Minibinder design against a Stappiaceae DUF3291 domain-containing protein

The target is a DUF3291 domain-containing protein from Stappiaceae.

Target sequence: MARYHVSVTGLRLKSWFHVVLFWRHAMPSYNQAREAEGNVLTDVLKREGVHHTLTVWESETAMKRFLYRGAHRKAIKTFPRIATGTTWSYGSDEIPSWPEALAQLEKHGRTYTAPG

Starting binder sequence: MSERERERERLRERLIEEKEELKEIAEDMEEDLKENGNGPNSKSLKTYLGNPESDIEEVQQLIDALDA

The two are predicted to dock like this:
Amino acid sequence: MARYHVSVTGLRLKSWFHVVLFWRHAMPSYNQAREAEGNVLTDVLKREGVHHTLTVWESETAMKRFLYRGAHRKAIKTFPRIATGTTWSYGSDEIPSWPEALAQLEKHGRTYTAPG
Amino acid sequence: MSERERERERLRERLIEEKEELKEIAEDMEEDLKENGNGPNSKSLKTYLGNPESDIEEVQQLIDALDA
Repeated sequence: MARYHVSVTGLRLKSWFHVVLFWRHAMPSYNQAREAEGNVLTDVLKREGVHHTLTVWESETAMKRFLYRGAHRKAIKTFPRIATGTTWSYGSDEIPSWPEALAQLEKHGRTYTAPG
Repeated sequence: MSERERERERLRERLIEEKEELKEIAEDMEEDLKENGNGPNSKSLKTYLGNPESDIEEVQQLIDALDA
């Protein structure tokens, strides 16, 4: 049983005109994650035009409780319309560095399915 | 004024508006971090502020390119 559940994502906006809408959802989602029970780390990184999010959780259950509530629930519905991207989650005995998390995303990442 | 010049000016105005809205978002994020910066999950302060600032810088570069 891994000590942590890690989630790493990358989003590339479809157009510059989406950047404010992106942050209108991303900021509350980030704050929700930081405050969520079971969150160990919440971090963001922009690299080569891609907005990355890294969250580390005490359990997969804690992460799933966060995913489907509040601001992040709204973000899940909105982001596929304004961005393309990848996501990956995995068990880990250590809190990853950004290079480690990005390597996981590059190797195993799954593409978002656009709604509609 | 040509249609191309009008389109350029509309884009420039839109980019300025986007930049100002991003600055407001960055200020809100900074304020949130001050209120919660000593909390249990305050590890990523610089990275958090850097993401909106990077977008602001990129929008400014687009404005500069229109003015060149």

All structures here, and the effect of every mutation, come from prediction rather than measurement.

In comparison to the starting binder, which serves as the first working design, the candidate carrying T47V shows essentially no change in predicted affinity. T47, on the binder's second helix, rests against target V44 and L45. Valine is similar in size but lacks the hydroxyl, and it holds no consistent contact in a model where the binder sits differently. T47 is kept.

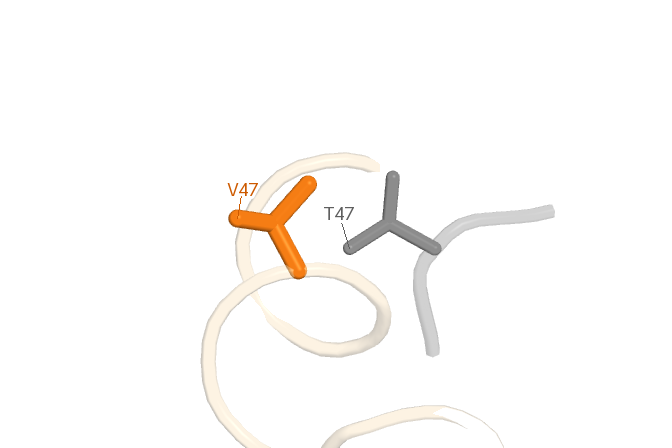
T47V with the old binder overlaid on the new pose, old side chain in gray and new in orange; target residues, blue in these close-ups, are too distant to appear. Each close-up shows one of several predicted models, with close polar atoms joined by dashes; the text counts only contacts that most of the models share.

L62N is expected to lower affinity for the target. L62, near the end of the second helix, lies against target W16, and with asparagine there the complex cannot be modelled reliably. A small polar amide is probably a poor cover for the tryptophan ring. Leucine stays.

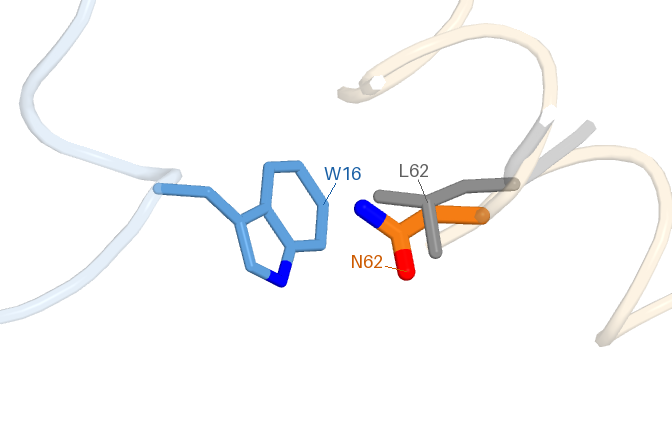
L62N beside target W16.

For N51I, the prediction is that binding goes up. Binder N51 sits among target W23, V44, L45 and K46 and hydrogen bonds to the K46 backbone. Isoleucine gives up that bond but keeps the same neighbors, and binder Y48 gains contact with W23. This largely nonpolar site seems to value hydrophobic bulk above the hydrogen bond. N51I enters the working design.

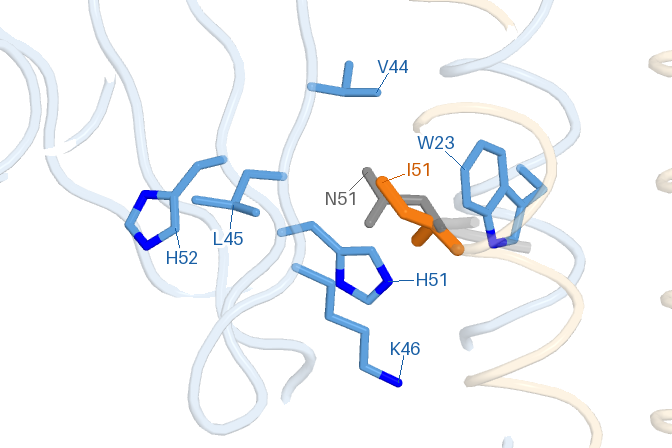
N51I with target W23, V44, L45, K46, H51 and H52.

Carrying I25V, the binder is much improved in predicted binding relative to the working design. I25, on the first helix, touches target V20, W23 and R24, whereas the shorter valine reaches only W23. Binder E18 meanwhile gains contact with target V19 and a hydrogen bond to its backbone. Removing a methyl group may let the helix settle better, though the contacts alone do not account for so large a gain. The mutation is carried forward.

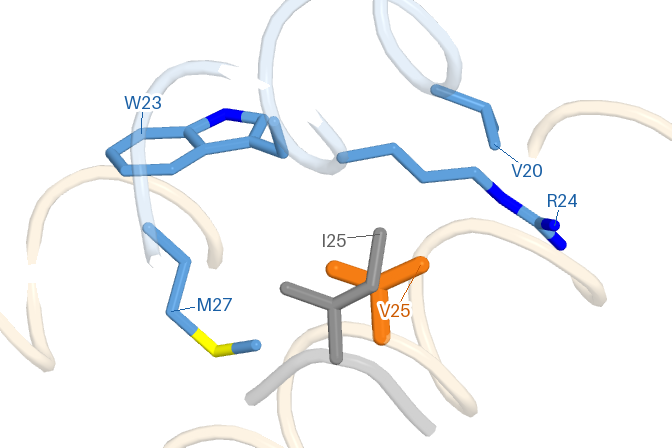
I25V with target V20, W23, R24 and M27.

Compared with the working design, the candidate with L15A shows a large loss of predicted affinity. L15, on the first helix, leans on target F17, while alanine touches W16 instead. Binder L11 also loses F17, and binder E18 loses its hold on V19. The leucine's bulk appears to keep this part of the helix seated against the phenylalanine, and it is retained.

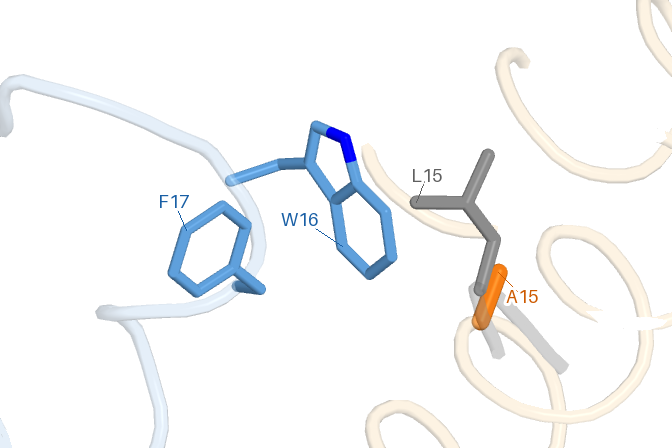
L15A beside target W16 and F17.

E18K is expected to weaken binding. Binder E18 lies along target F17, V19 and V20 and accepts hydrogen bonds from the backbone of both valines. Lysine touches the same residues but cannot accept those bonds, and binder L15 slips off F17. A positive charge may sit poorly beside backbone NH groups that suit a carboxylate. The working design keeps E18.

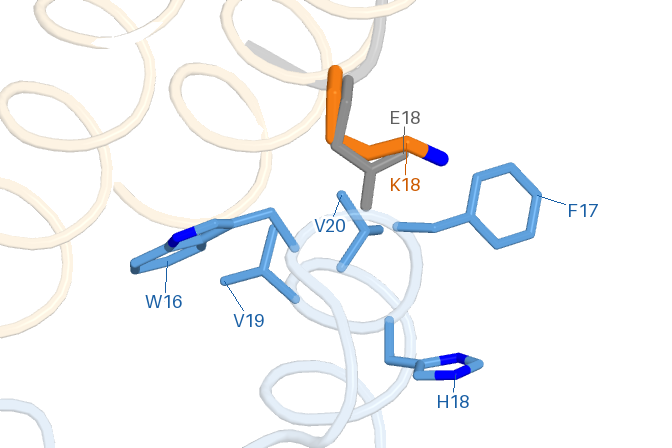
E18K with target W16, F17, H18, V19 and V20.

The computed call for E58I is that binding is sharply down. E58, on the second helix, touches target W16 and forms a salt bridge with target K46. The isoleucine candidate has no trustworthy bound structure, so its contacts are unknown. Losing the charge, or placing a branched side chain beside W16, could be responsible. The mutation is dropped.

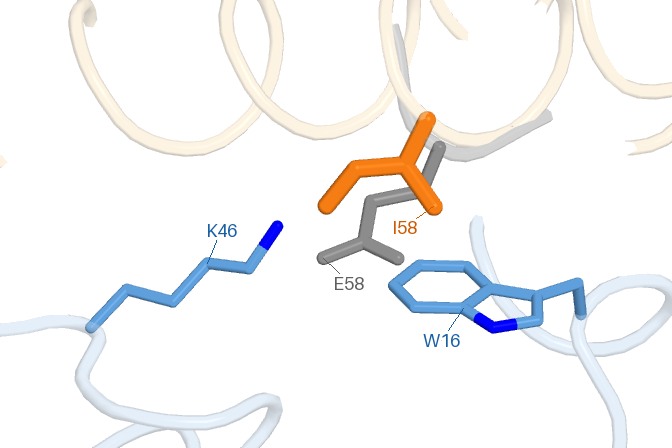
E58I overlaid on the earlier design's pose, with target W16 and K46.

With L15H, the binder is predicted to be severely impaired in binding. The leucine that meets target F17 becomes a more polar ring, and the model no longer places the binder with any certainty. Together with the alanine result, this suggests that the position needs both size and hydrophobic character. L15 remains.

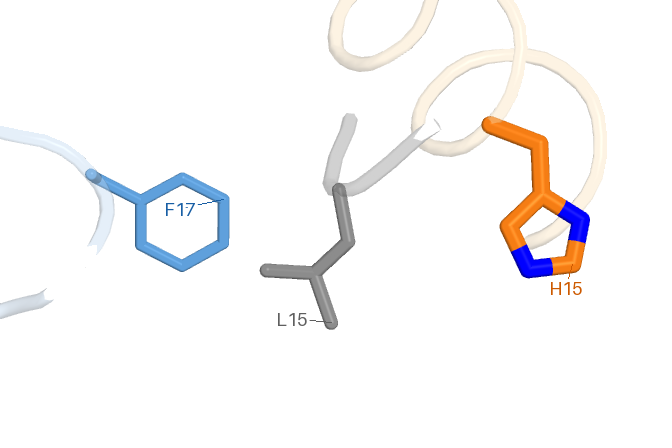
L15H overlaid on the earlier design's pose, with target F17.

Against the working design, the candidate carrying E58W+L62Y shows a steep drop in predicted affinity. Both binder positions border target W16, and the change also removes the E58 salt bridge to target K46. No dependable pose emerges. The large rings may crowd W16, but their effects cannot be separated, and neither is adopted.

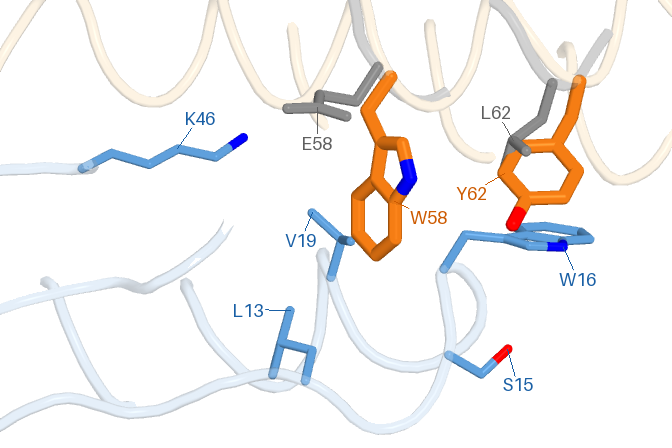
E58W+L62Y with target L13, S15, W16, V19 and K46.

E18I is expected to leave affinity about intact. Isoleucine keeps the contact with target F17 but loses V19 and V20, backbone hydrogen bonds included, while binder N41 gains a backbone bond to target T42. The E18 bonds therefore look dispensable, and the earlier penalty for lysine more likely reflects its charge or shape. With nothing gained, E18 stays.

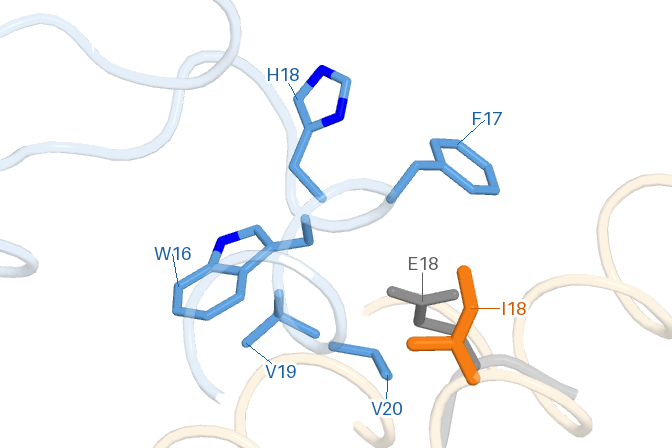
E18I with target W16, F17, H18, V19 and V20.

For N41Y+P52L, predicted binding is up. N41, in the loop between the binder's helices, has no lasting contact with the target. Tyrosine reaches target R34, L41 and T42 and hydrogen bonds to N39 and the R34 backbone. At binder position 52, leucine touches target W23 as proline does, and may make a more regular helix. Binder S44 also gains a hydrogen bond to target Y30. The new loop contacts are a plausible cause, but neither mutation is tested alone. Both join the working design.

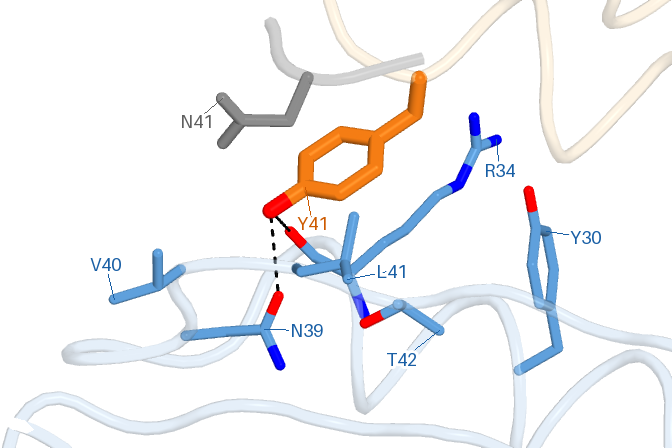
N41Y with the old binder overlaid on the new pose, showing target Y30, R34, N39, V40, L41 and T42.

Carrying Y48L, the binder is modelled as binding more weakly than the working design. Y48, on the second helix, spans target W23, M27, Y30 and V44. Leucine no longer reaches M27, and the hydrogen bonds from binder Y41 to target N39 and from binder S44 to the target T42 backbone disappear. The broad ring seems to fill this hydrophobic patch better and to steady nearby contacts. Y48 is kept.

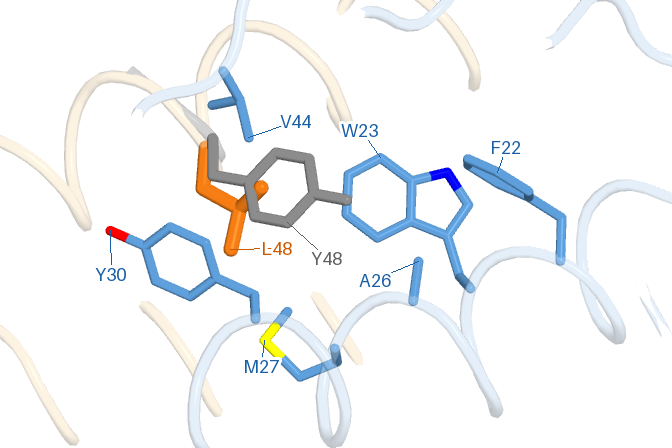
Y48L with target F22, W23, A26, M27, Y30 and V44.

In comparison to the working design, Y41Q+L45E+I51W brings a large loss of predicted affinity. These mutations remove the loop's aromatic ring, put a charge where binder L45 meets target Y30, and force a much larger residue into the site by target W23 and V44. Any of them could be harmful, and without a credible pose the cause stays open. None is carried forward.

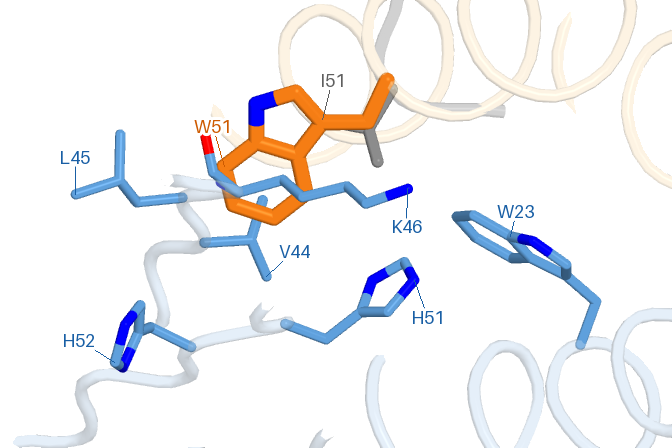
I51W from this candidate overlaid on the earlier design's pose, with target W23, V44, L45, K46, H51 and H52.

D32E is expected to make little difference to affinity. D32, late in the binder's first helix, forms a salt bridge with target R34. The longer glutamate keeps that bridge and lies against the arginine, but also approaches the like charge of target E35. The benefit and the repulsion may cancel. The working design is unchanged.

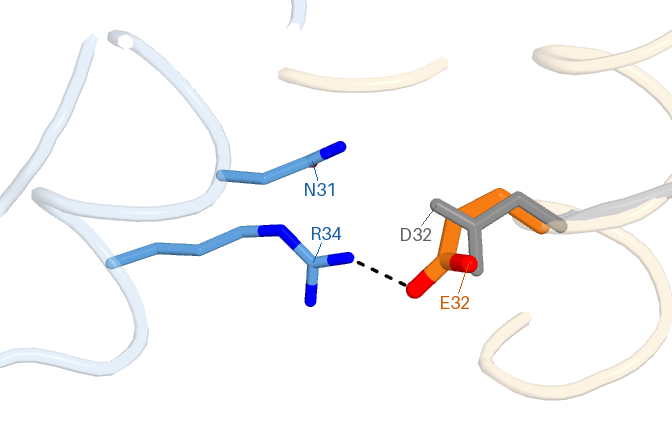
D32E beside target N31 and R34.

The prediction for L15Y+S44H+L62Y is that binding is far down. Binder Y15 touches target W16 and F17, and binder Y62 still meets W16. Binder S44 hydrogen bonds to target Y30 and the T42 backbone and touches D43, whereas histidine keeps only a contact with Y30. Binder Y41 and L45 also lose hydrogen bonds. Disruption of this polar network is a reasonable explanation, though either tyrosine could contribute. All are discarded.

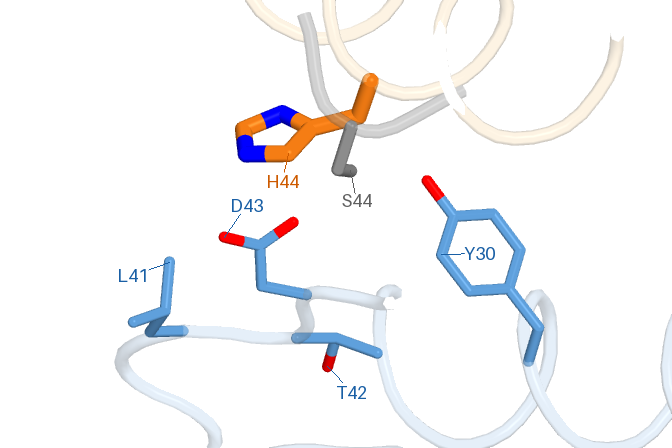
S44H from this candidate, with target Y30, L41, T42 and D43.

With M29R, the binder is impaired in predicted binding. M29, on the first helix, lies against target W23 and M27. Arginine keeps only M27, and binder I51 loses contact with target V44. Other first-helix residues pick up contacts, but these apparently do not make up for trading a nonpolar side chain for a charged one beside W23. M29 stays.

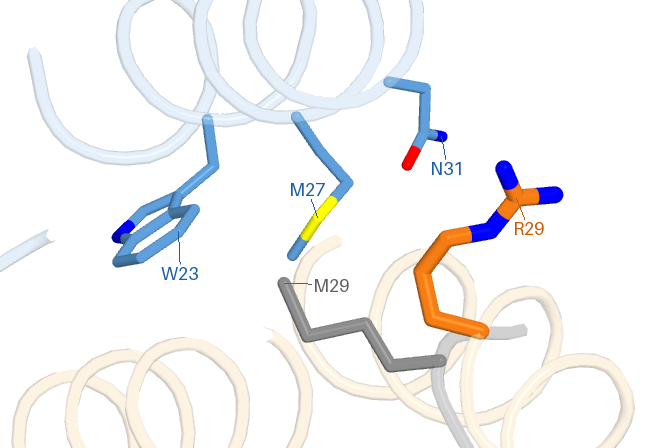
M29R with target W23, M27 and N31.

Relative to the working design, the candidate carrying D32E+V59A+L62M shows a gain in predicted affinity. Binder E32 keeps the salt bridge to target R34 and touches N31, still close to E35. The smaller A59 and flexible M62 both stay against target W16, which now also meets binder L15 and E18. Since D32E alone is neutral, the gain probably involves a better fit around W16, though neither V59A nor L62M is isolated. The whole set enters the working design.

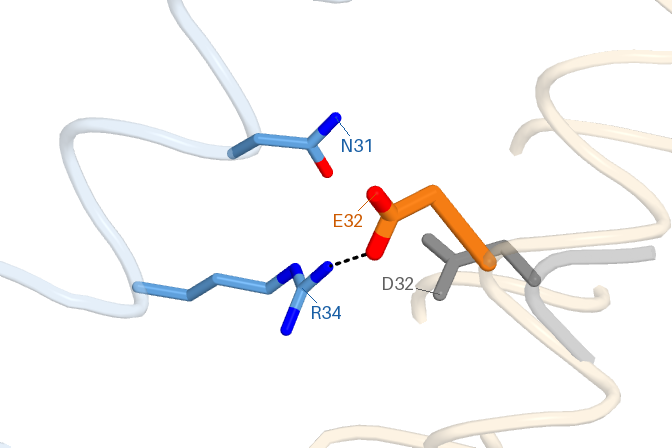
D32E from this candidate, beside target N31 and R34.

D55F is expected to lower affinity drastically. D55, on the second helix, touches target V19, hydrogen bonds to W23 and forms a salt bridge with K46. Phenylalanine can make neither polar interaction and needs much more room, and the model finds no convincing way to dock the binder. The site appears to call for a small acidic residue despite its hydrophobic surroundings. D55 is retained.

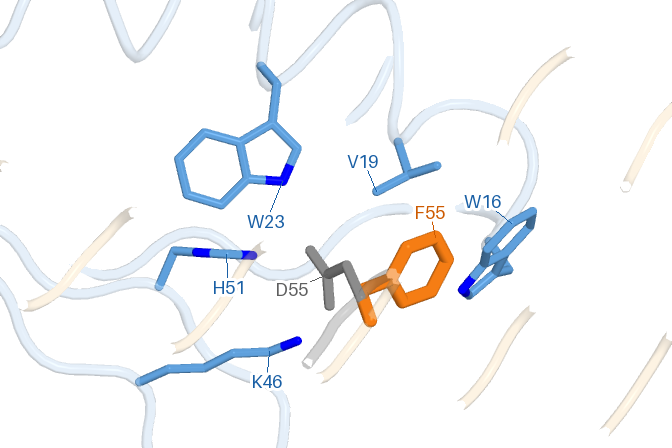
D55F overlaid on the earlier design's pose, with target W16, V19, W23, K46 and H51.

The best design overall carries I25V+D32E+N41Y+N51I+P52L+V59A+L62M. It has a confidently modelled interface and is predicted to bind far better than the starting binder.

Final binder sequence: MSERERERERLRERLIEEKEELKEVAEDMEEELKENGNGPYSKSLKTYLGILESDIEEAQQMIDALDA

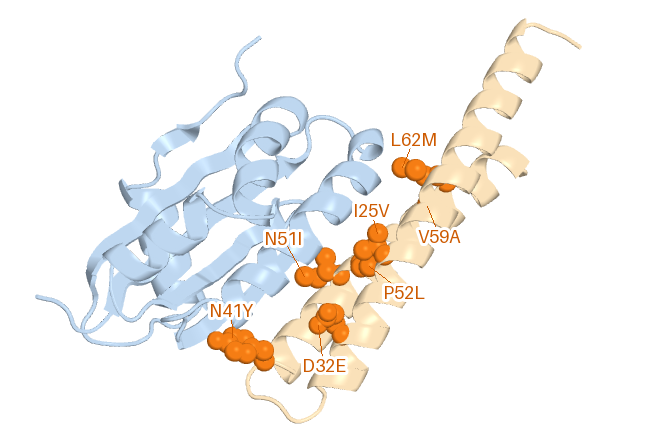
The final complex, with the target in pale blue, the binder in pale orange and side chains that differ from the start as orange spheres.

The predictions favor a binder that surrounds target W23 and the neighboring M27 and V44 with hydrophobic side chains: methionine at binder position 29, an aromatic ring at 48 and isoleucine at 51. Size matters nearby, with valine strongly preferred to isoleucine at 25. Around target W16 and F17, they favor leucine at 15 and nonpolar residues of modest size at 59 and 62, where alanine and methionine are supported only as part of a combination.

The favored polar residues are D55, which engages target W23 and K46, and E58, although its own bridge to K46 is absent from the final model. S44 beside target Y30 and T42, and Y41 reaching target R34 and N39, also look useful, on the weaker evidence of combined mutations. Either acid serves at binder position 32 opposite target R34, and positions 18 and 47 each tolerate the branched nonpolar residue tried there.

The predictions argue against alanine or histidine at binder position 15, asparagine at 62, leucine at 48, positive charge at 18 or 29, and hydrophobic replacements for the acids at 55 and 58. Adding large aromatic rings around target W16 is also disfavored, though it is tried only alongside other changes.